The target is ribonuclease VapC from Opitutae.

Target sequence: MKYLLDTHAAVWALEESPHLSPRVRDLILDRSPADFVIADVTILEVACLIRSSRLPRKEDPVARLEKLCALFLPVRITTQIAWRAASLDWAHRDPADRLICATALEHDLILVTRARKITEWGAVPVFIVFYVKKFSLCFASH

Starting binder sequence: GARELYRRALEEFGSEGLSYKAARQNFKNLLRYARKRPGDPEMREMAAFLERVLAAMDENPDPAFYLN

Here is the predicted structure of the unmutated complex.
């Protein structure tokens, strides 16, 4: 267990999106699935993205979430992770970003992200995904 | 040279577009991560590379030196 995918990276990996950088794609292809995890909050965030997308009714949304969790082991929000998230010396208040970073810190993981708030904060080792692209179209492709 | 090592590190860790400060901090974070895993050959290679990158950056600490 070496890498934590943020929500955008998890979606792009699940959908094999061209928005993944070649470096991240190569990283995922060269590794055991056991090397990659997601935070529990990412499941909720992906559910919200599925809800907000105009997806074909080819697949039940819960079944899509089950596929996500089958690809990437979800790491639980423990009491230690919750306390760390609340206590981060970081002005950024978004609970999902704080929980994702706290999970990375507590489990000593490299965070796969392009979130500038995270990369400029500099507390977590990162592997960067992409420069800006319109994110809302990721789910529409399949 | 130092510019080349910096550019190669940015590419290796997908870090193009980071400010100099953010990139330097990330290289330090990754070096710390790799040093905790001395039994992993890939992590040893990563640590050796990042040590070279950070040493070169310390010798040339002006962020403007790394601008294109």
């Amino acid at each position: 267990m070496k890498y934590l995918l943020d929500t955008h990276a998890a979606v792009w990996a699940l959908e094999e999106s061209p928005h993944l950088s070649p470096r991240v794609r190569d990283l995922i292809l060269d590794r055991s699935p056991a090397d990659f995890v997601i935070a529990d909050v990412t499941i909720l965030e992906v559910a919200c993205l599925i809800r907000s997308s105009r997806l074909p009714r080819k697949e039940d949304p819960v079944a899509r979430l089950e596929k996500l969790c089958a690809l990437f082991l979800p790491v639980r929000i423990t009491t230690q992770i919750a306390w760390r998230a609340a206590s981060l010396d970081w002005a950024h208040r978004d609970p999902a970003d704080r929980l994702i970073c706290a999970t990375a810190l507590e489990h000593d993981l490299i965070l796969v992200t392009r979130a500038r708030k995270i990369t400029e904060w500099g507390a977590v080792p990162v592997f960067i995904v992409f420069y800006v692209k319109k994110f809302s179209l990721c789910f529409a492709s399949h | 040279g130092a510019r080349e090592l910096y550019r190669r590190a940015l590419e290796e860790f997908g870090s193009e577009g980071l400010s100099y400060k953010a990139a330097r901090q990330n290289f330090k974070n990754l070096l710390r991560y790799a040093r905790k895993r001395p039994g992993d050959p890939e992590m040893r290679e990563m640590a050796a590379f990042l040590e070279r990158v950070l040493a070169a950056m310390d010798e040339n600490p002006d962020p403007a030196f790394y601008l294109n």

Every structure and outcome here is computed, so statements about binding are predictions rather than measurements.

The first variant combines Y33L in the binder's helix 2 with D58E in helix 3, and it ranks far better. Y33 lay against target D108, L109 and I110, whereas L33 sits on D108 and P125. Binder G14 also takes over F13's backbone hydrogen bond to target I128. Position 58 makes no lasting contact, so the smaller leucine is the likelier cause, though it is not tested alone. Both mutations enter the running best.

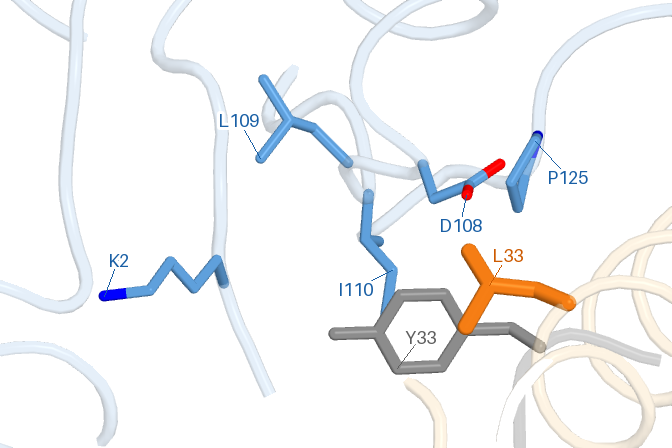
Y33L beside target D108, L109, I110 and P125, with the old side chain gray, the new one orange and target residues blue. Each close-up shows one of several predicted models, with close polar atoms joined by dashes; the text follows the consensus of the predictions, so the two can differ.

Y20F in helix 2 and E45R in helix 3 are predicted to be harmless, with no gain. Neither position engages the target before or after, which probably explains the indifference. The running best stays.

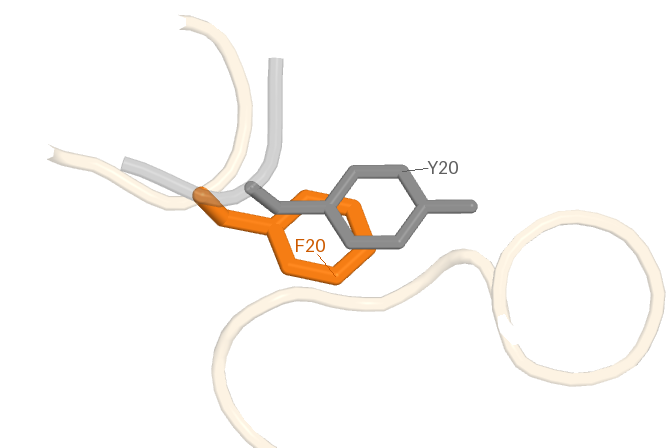
Y20F, with no target residue near enough to draw.

With N29Y and L33M, both in helix 2, the modelled interface deteriorates sharply. N29 was hydrogen bonding to the backbone of target G122 and resting on V124 and P125. The variant has no reliable pose; tyrosine may crowd that loop, but methionine could share the blame.

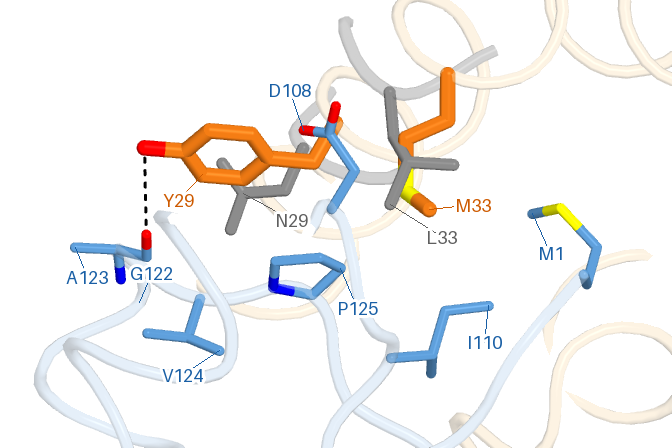
N29Y and L33M near target D108, I110 and G122 through P125.

R8A in helix 1, loop mutation S15R, and N29R and L33Y in helix 2 together rank far worse. R29 keeps the bond to target G122 but leaves V124, and Y33 trades target P125 for L109, I110 and K2. The binder shifts, losing its G14 bond. R15 also lands near target R116, where like charges may repel. Position 8 makes no contact.

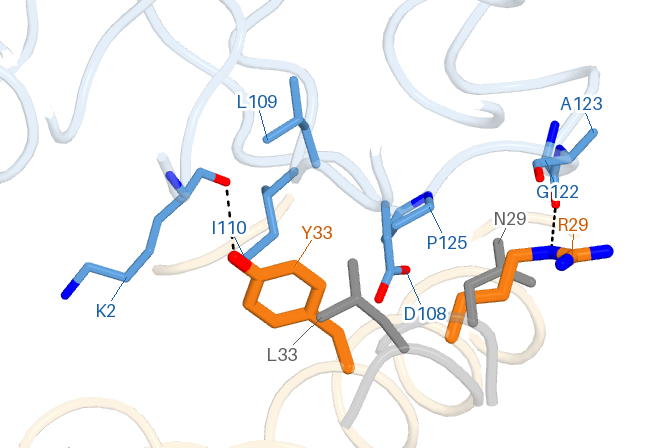
L33Y and N29R with target K2, D108, I110, G122 and P125.

Pairing N29E with M46E in helix 3 is predicted to be very harmful, and the binder finds no dependable placement. Glutamate cannot normally donate a hydrogen bond to target G122 as asparagine can, and it is a poor replacement for M46 against the greasy target M1.

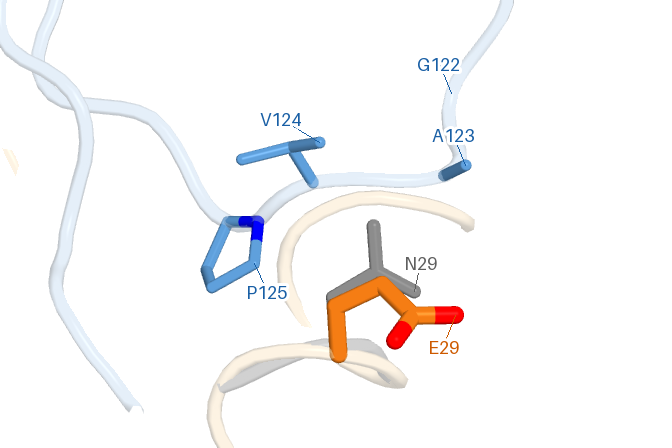
N29E laid onto the earlier pose, beside target G122 through P125.

N29I with R52M in helix 3 ranks worse. I29 touches target A123 and P125 but gives up G122 and V124, and the pose moves. Since position 52 stays off the interface, a poor fit of the branched isoleucine seems the likelier explanation.

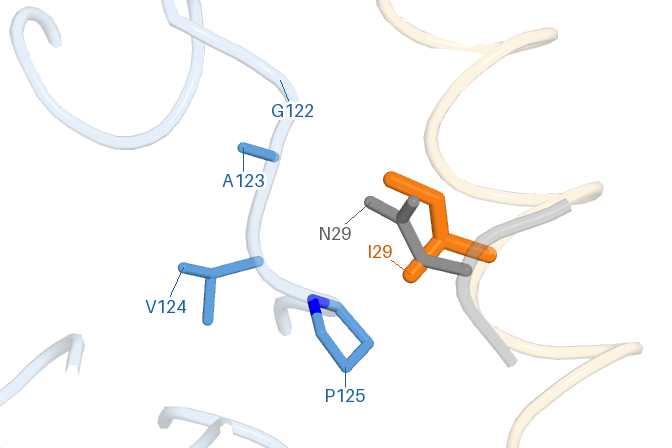
N29I next to target G122 through P125.

The ranking holds steady with A22M and L30F in helix 2. M22 reaches target T119 and E120, where alanine only grazed T119. F30 keeps leucine's contacts with target I110 and P125 and adds V126. There seems to be room for larger hydrophobic groups here, but neither is carried forward.

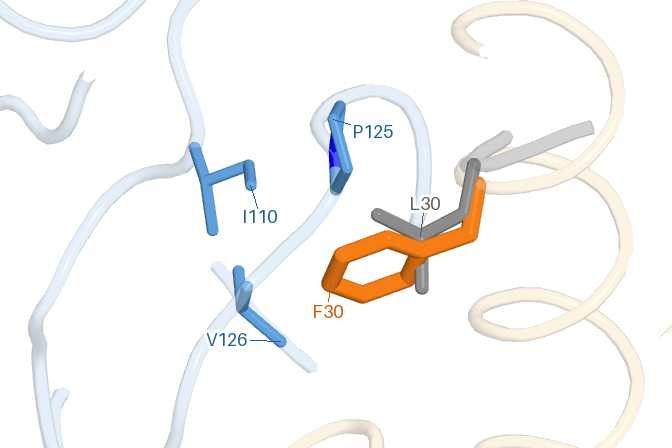
L30F against target I110, P125 and V126.

A22V plus N29T ranks much worse. V22 touches target T119 and E120, as the tolerated methionine did, but T29 retains only P125. The short threonine may cover too little of the target loop, and both new residues are beta-branched, which helices tend to dislike.

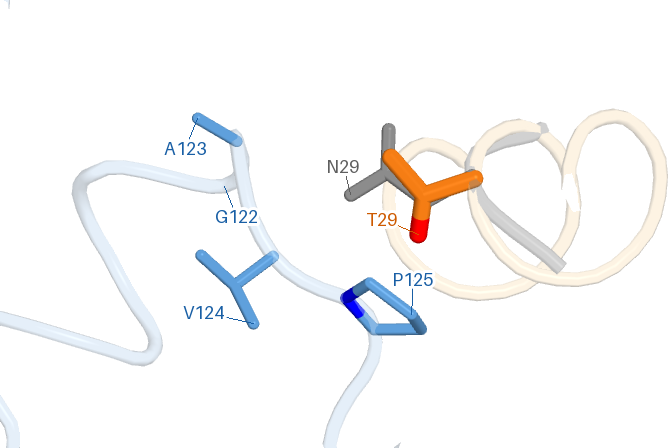
N29T alongside target G122 through P125.

Combining E11S and E12R in helix 1 with N26Y and K36I in helix 2 is predicted to do great harm, leaving no trustworthy pose. N26 had hydrogen bonded to the backbone of target V126, and K36 had a salt bridge to target D108. R12 also brings positive charge to a position near target R23, while E11 had a backbone bond to it. Any of these changes could matter.

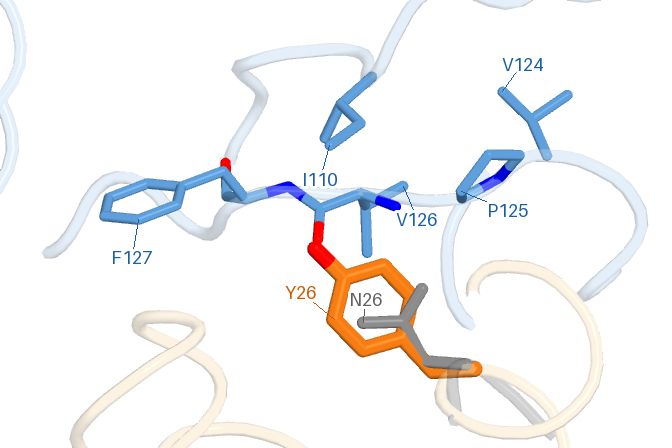
N26Y laid onto the earlier pose, near target I110 and V124 through F127.

The modelled interface deteriorates with G14V, in the loop after helix 1, and K36H. V14 loses glycine's backbone bond to target I128, perhaps because valine cannot adopt the same backbone shape. H36 exchanges the salt bridge to target D108 for a hydrogen bond, and the binder shifts.

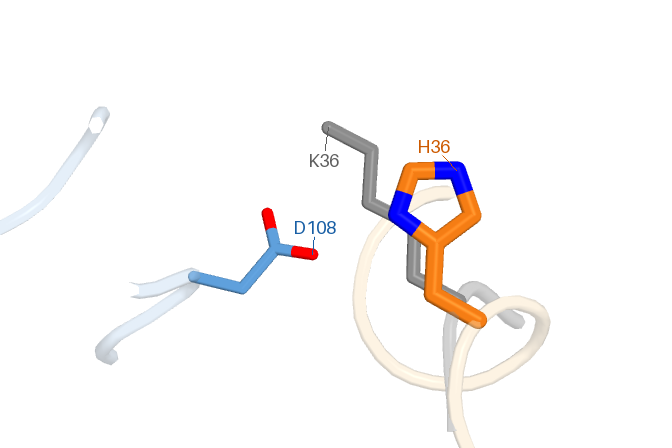
K36H and target D108, with the old binder laid onto the new pose.

A22S with N29L is predicted to be harmful. S22 loses alanine's faint contact with target T119. L29 covers target A123, V124 and P125 but no longer meets G122, so hydrophobic contact with only that part of the loop may fall short.

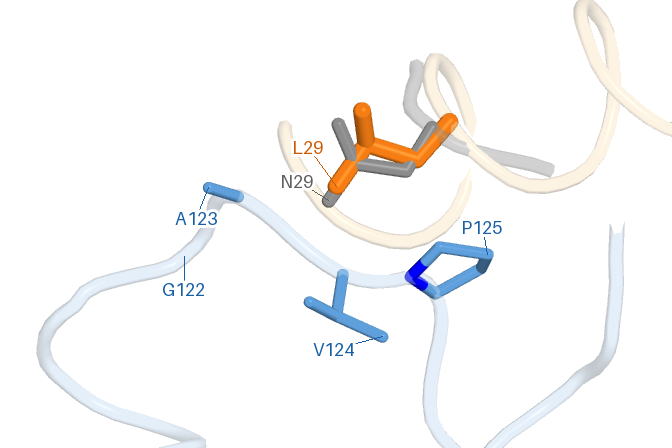
N29L beside target G122 through P125.

Loop mutations S15D, G17Q and L18Y, together with E42S in helix 3, rank far worse. D15 settles on target I128, Q17 bonds to R116, and Y18 keeps leucine's partners, T119 and I128. S42 swaps a salt bridge to target R31 for a hydrogen bond to K2. The pose shifts and binder G14 lets go of target I128, which may outweigh the additions.

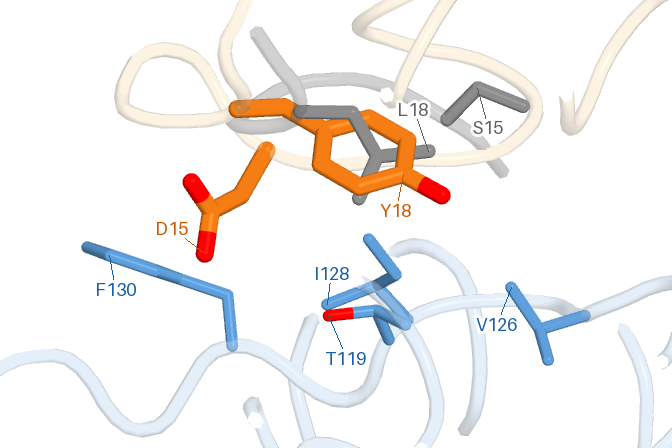
L18Y and S15D near target T119, V126, I128 and F130.

Under N26E and L33Y, the modelled interface deteriorates badly, and no convincing pose emerges. Glutamate lacks the amide that likely lets N26 bond to the backbone of target V126. Restoring tyrosine at 33, where leucine sat on target D108 and P125, may add to the damage.

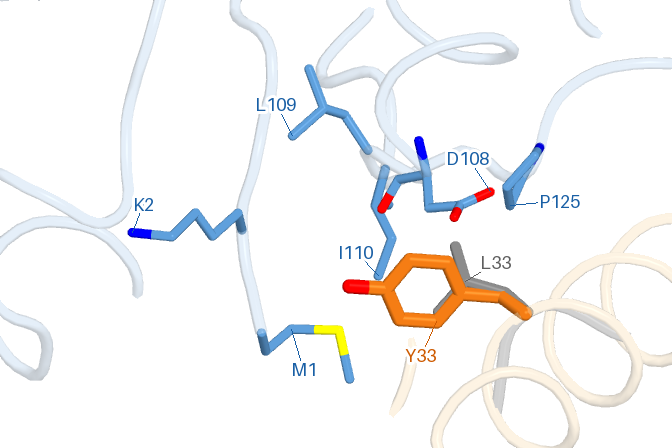
L33Y laid onto the earlier pose, near target K2, D108, I110 and P125.

G14A, L18I, L30P and L33Y are predicted to be severely harmful together, and the binder's placement becomes uncertain. Proline probably disrupts helix 2 just where L30 meets target I110 and P125. The loop mutations also alter residues that held target I128, so no single cause can be assigned.

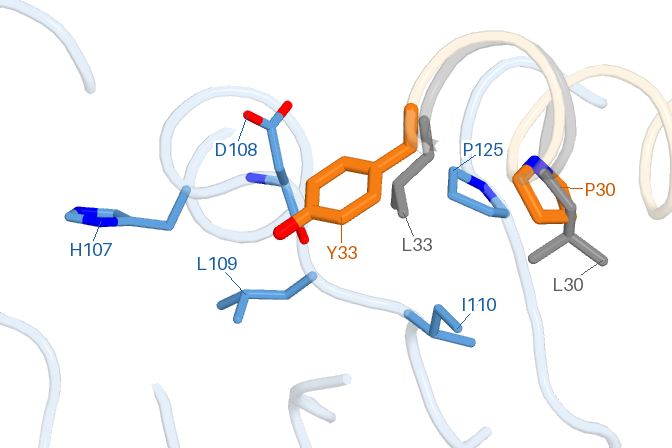
L33Y and L30P laid onto the earlier pose, near target D108, I110 and P125.

A variant carrying E12D, E16H, L18F and M46L ranks worse. D12 gains a salt bridge to target R23, and F18 stays on T119 and I128. However, H16 leaves target F130, L46 leaves target M1, and the shifted binder loses its G14 bond. The new charge pair apparently cannot compensate.

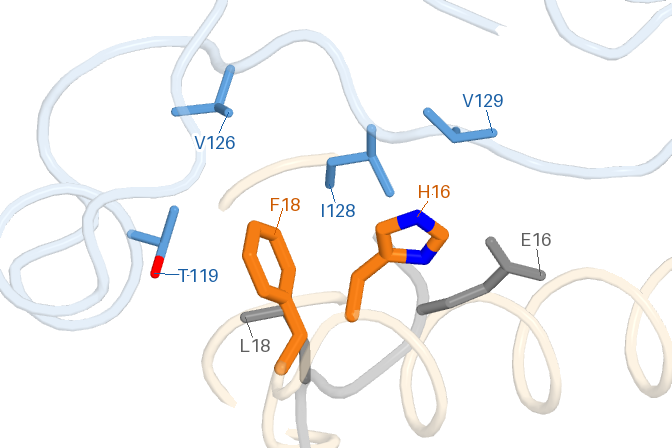
L18F and E16H near target T119, V126 and I128, with the old binder laid onto the new pose.

E12Q with N29M is predicted to be harmless. Q12 skims target R23 and F127 as glutamate did. M29 drops the hydrogen bond but lies along target G122, A123, V124 and P125, while binder Q25 bonds to G122 instead. Flexible methionine seems able to cover the whole loop. With no gain, the running best is unchanged.

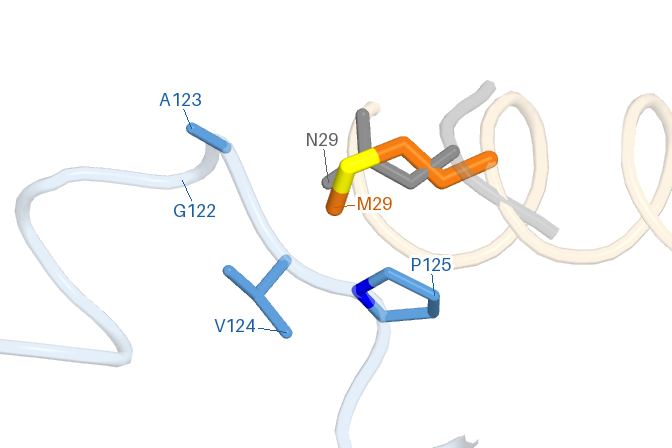
N29M along target G122 through P125.

Loop mutation E16K paired with N29S ranks far worse. K16 still rests on target F130, and S29 still bonds to target G122 and touches P125, but the V124 contact disappears. That bond alone is apparently insufficient, although the charge reversal at 16 could also contribute.

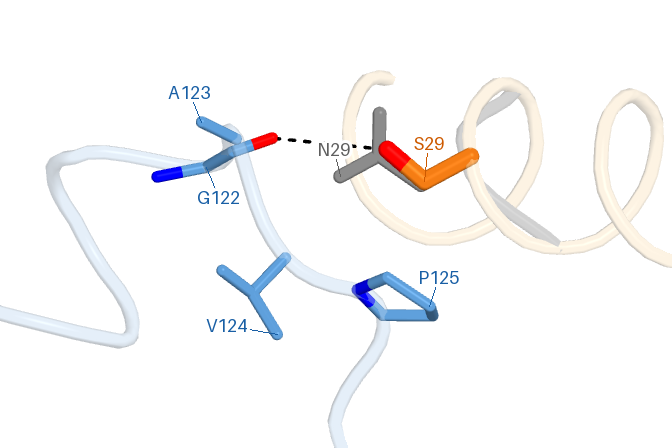
N29S next to target G122 through P125.

A22P and L33F make the modelled interface deteriorate greatly. P22 only brushes target T119, like alanine, but may distort helix 2. F33 spreads over target K2, D108, L109 and I110 and leaves P125, much as tyrosine does. Binder G14 loses its bond to target I128, and L18 comes off target T119.

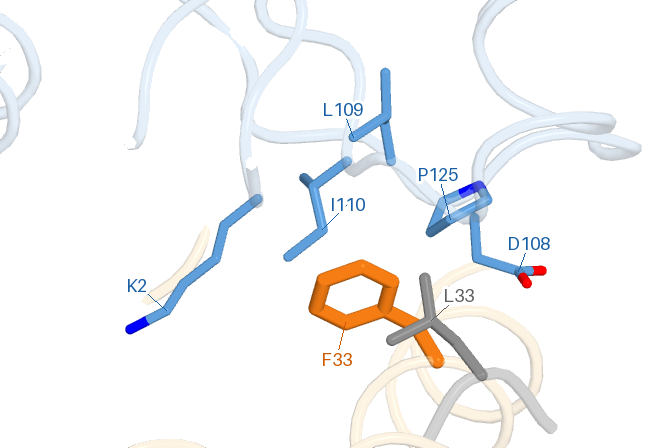
L33F among target K2, D108, L109, I110 and P125.

G1S at the N-terminus, F13H in helix 1, and E45R and F49L in helix 3 are predicted to be helpful, and all are kept. H13 only grazes target V126 and F127, as phenylalanine did, and now R23 too; the other positions make no lasting contact. Elsewhere, L33 extends onto target L109 and I110 and R37 bonds to the backbone of target M1, while M43 and M46 leave M1. These contacts do not clearly explain the gain.

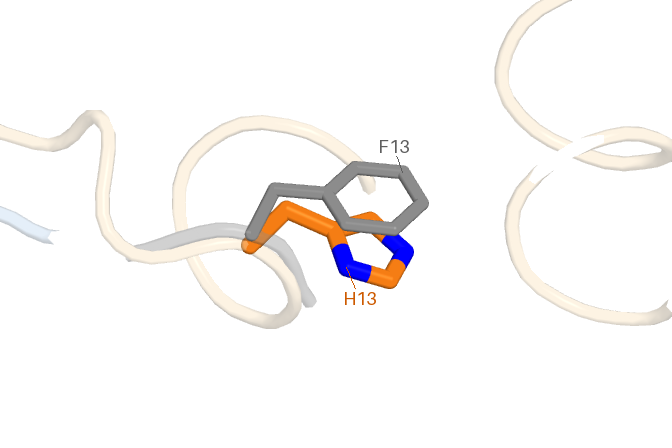
F13H, with no target residue near enough to draw.

This variant is the overall best. It carries G1S, F13H, Y33L, E45R, F49L and D58E, ranks far better than the start, and has a confidently predicted interface.

Final binder sequence: SARELYRRALEEHGSEGLSYKAARQNFKNLLRLARKRPGDPEMRRMAALLERVLAAMEENPDPAFYLN

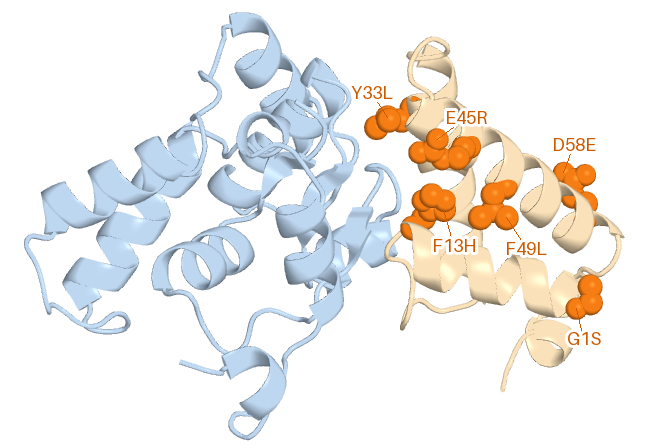
The whole final complex, target pale blue and binder pale orange, with side chains that differ from the start as orange spheres.

For this target, the predictions favor a binder whose helix 2 carries the interface. They favor asparagine at 26 for the backbone of target V126, a hydrophobic leucine or phenylalanine at 30 for target I110 and P125, and leucine at 33. Position 29 seems to need a side chain that reaches target G122, V124 and P125 together, as asparagine and methionine do. In the binder's first loop, glycine at 14 preserves the backbone bond to target I128, with L18 on target T119 and I128. Around the edge, the favored design pairs K36 with target D108, D40 with target K2, and E42 with target K2 and R31.

The predictions disfavor aromatics at 33, short, branched, bulky or charged replacements at 29, prolines in helix 2, and loop changes that dislodge G14. Because every variant combines mutations, these preferences remain inferences about the individual positions.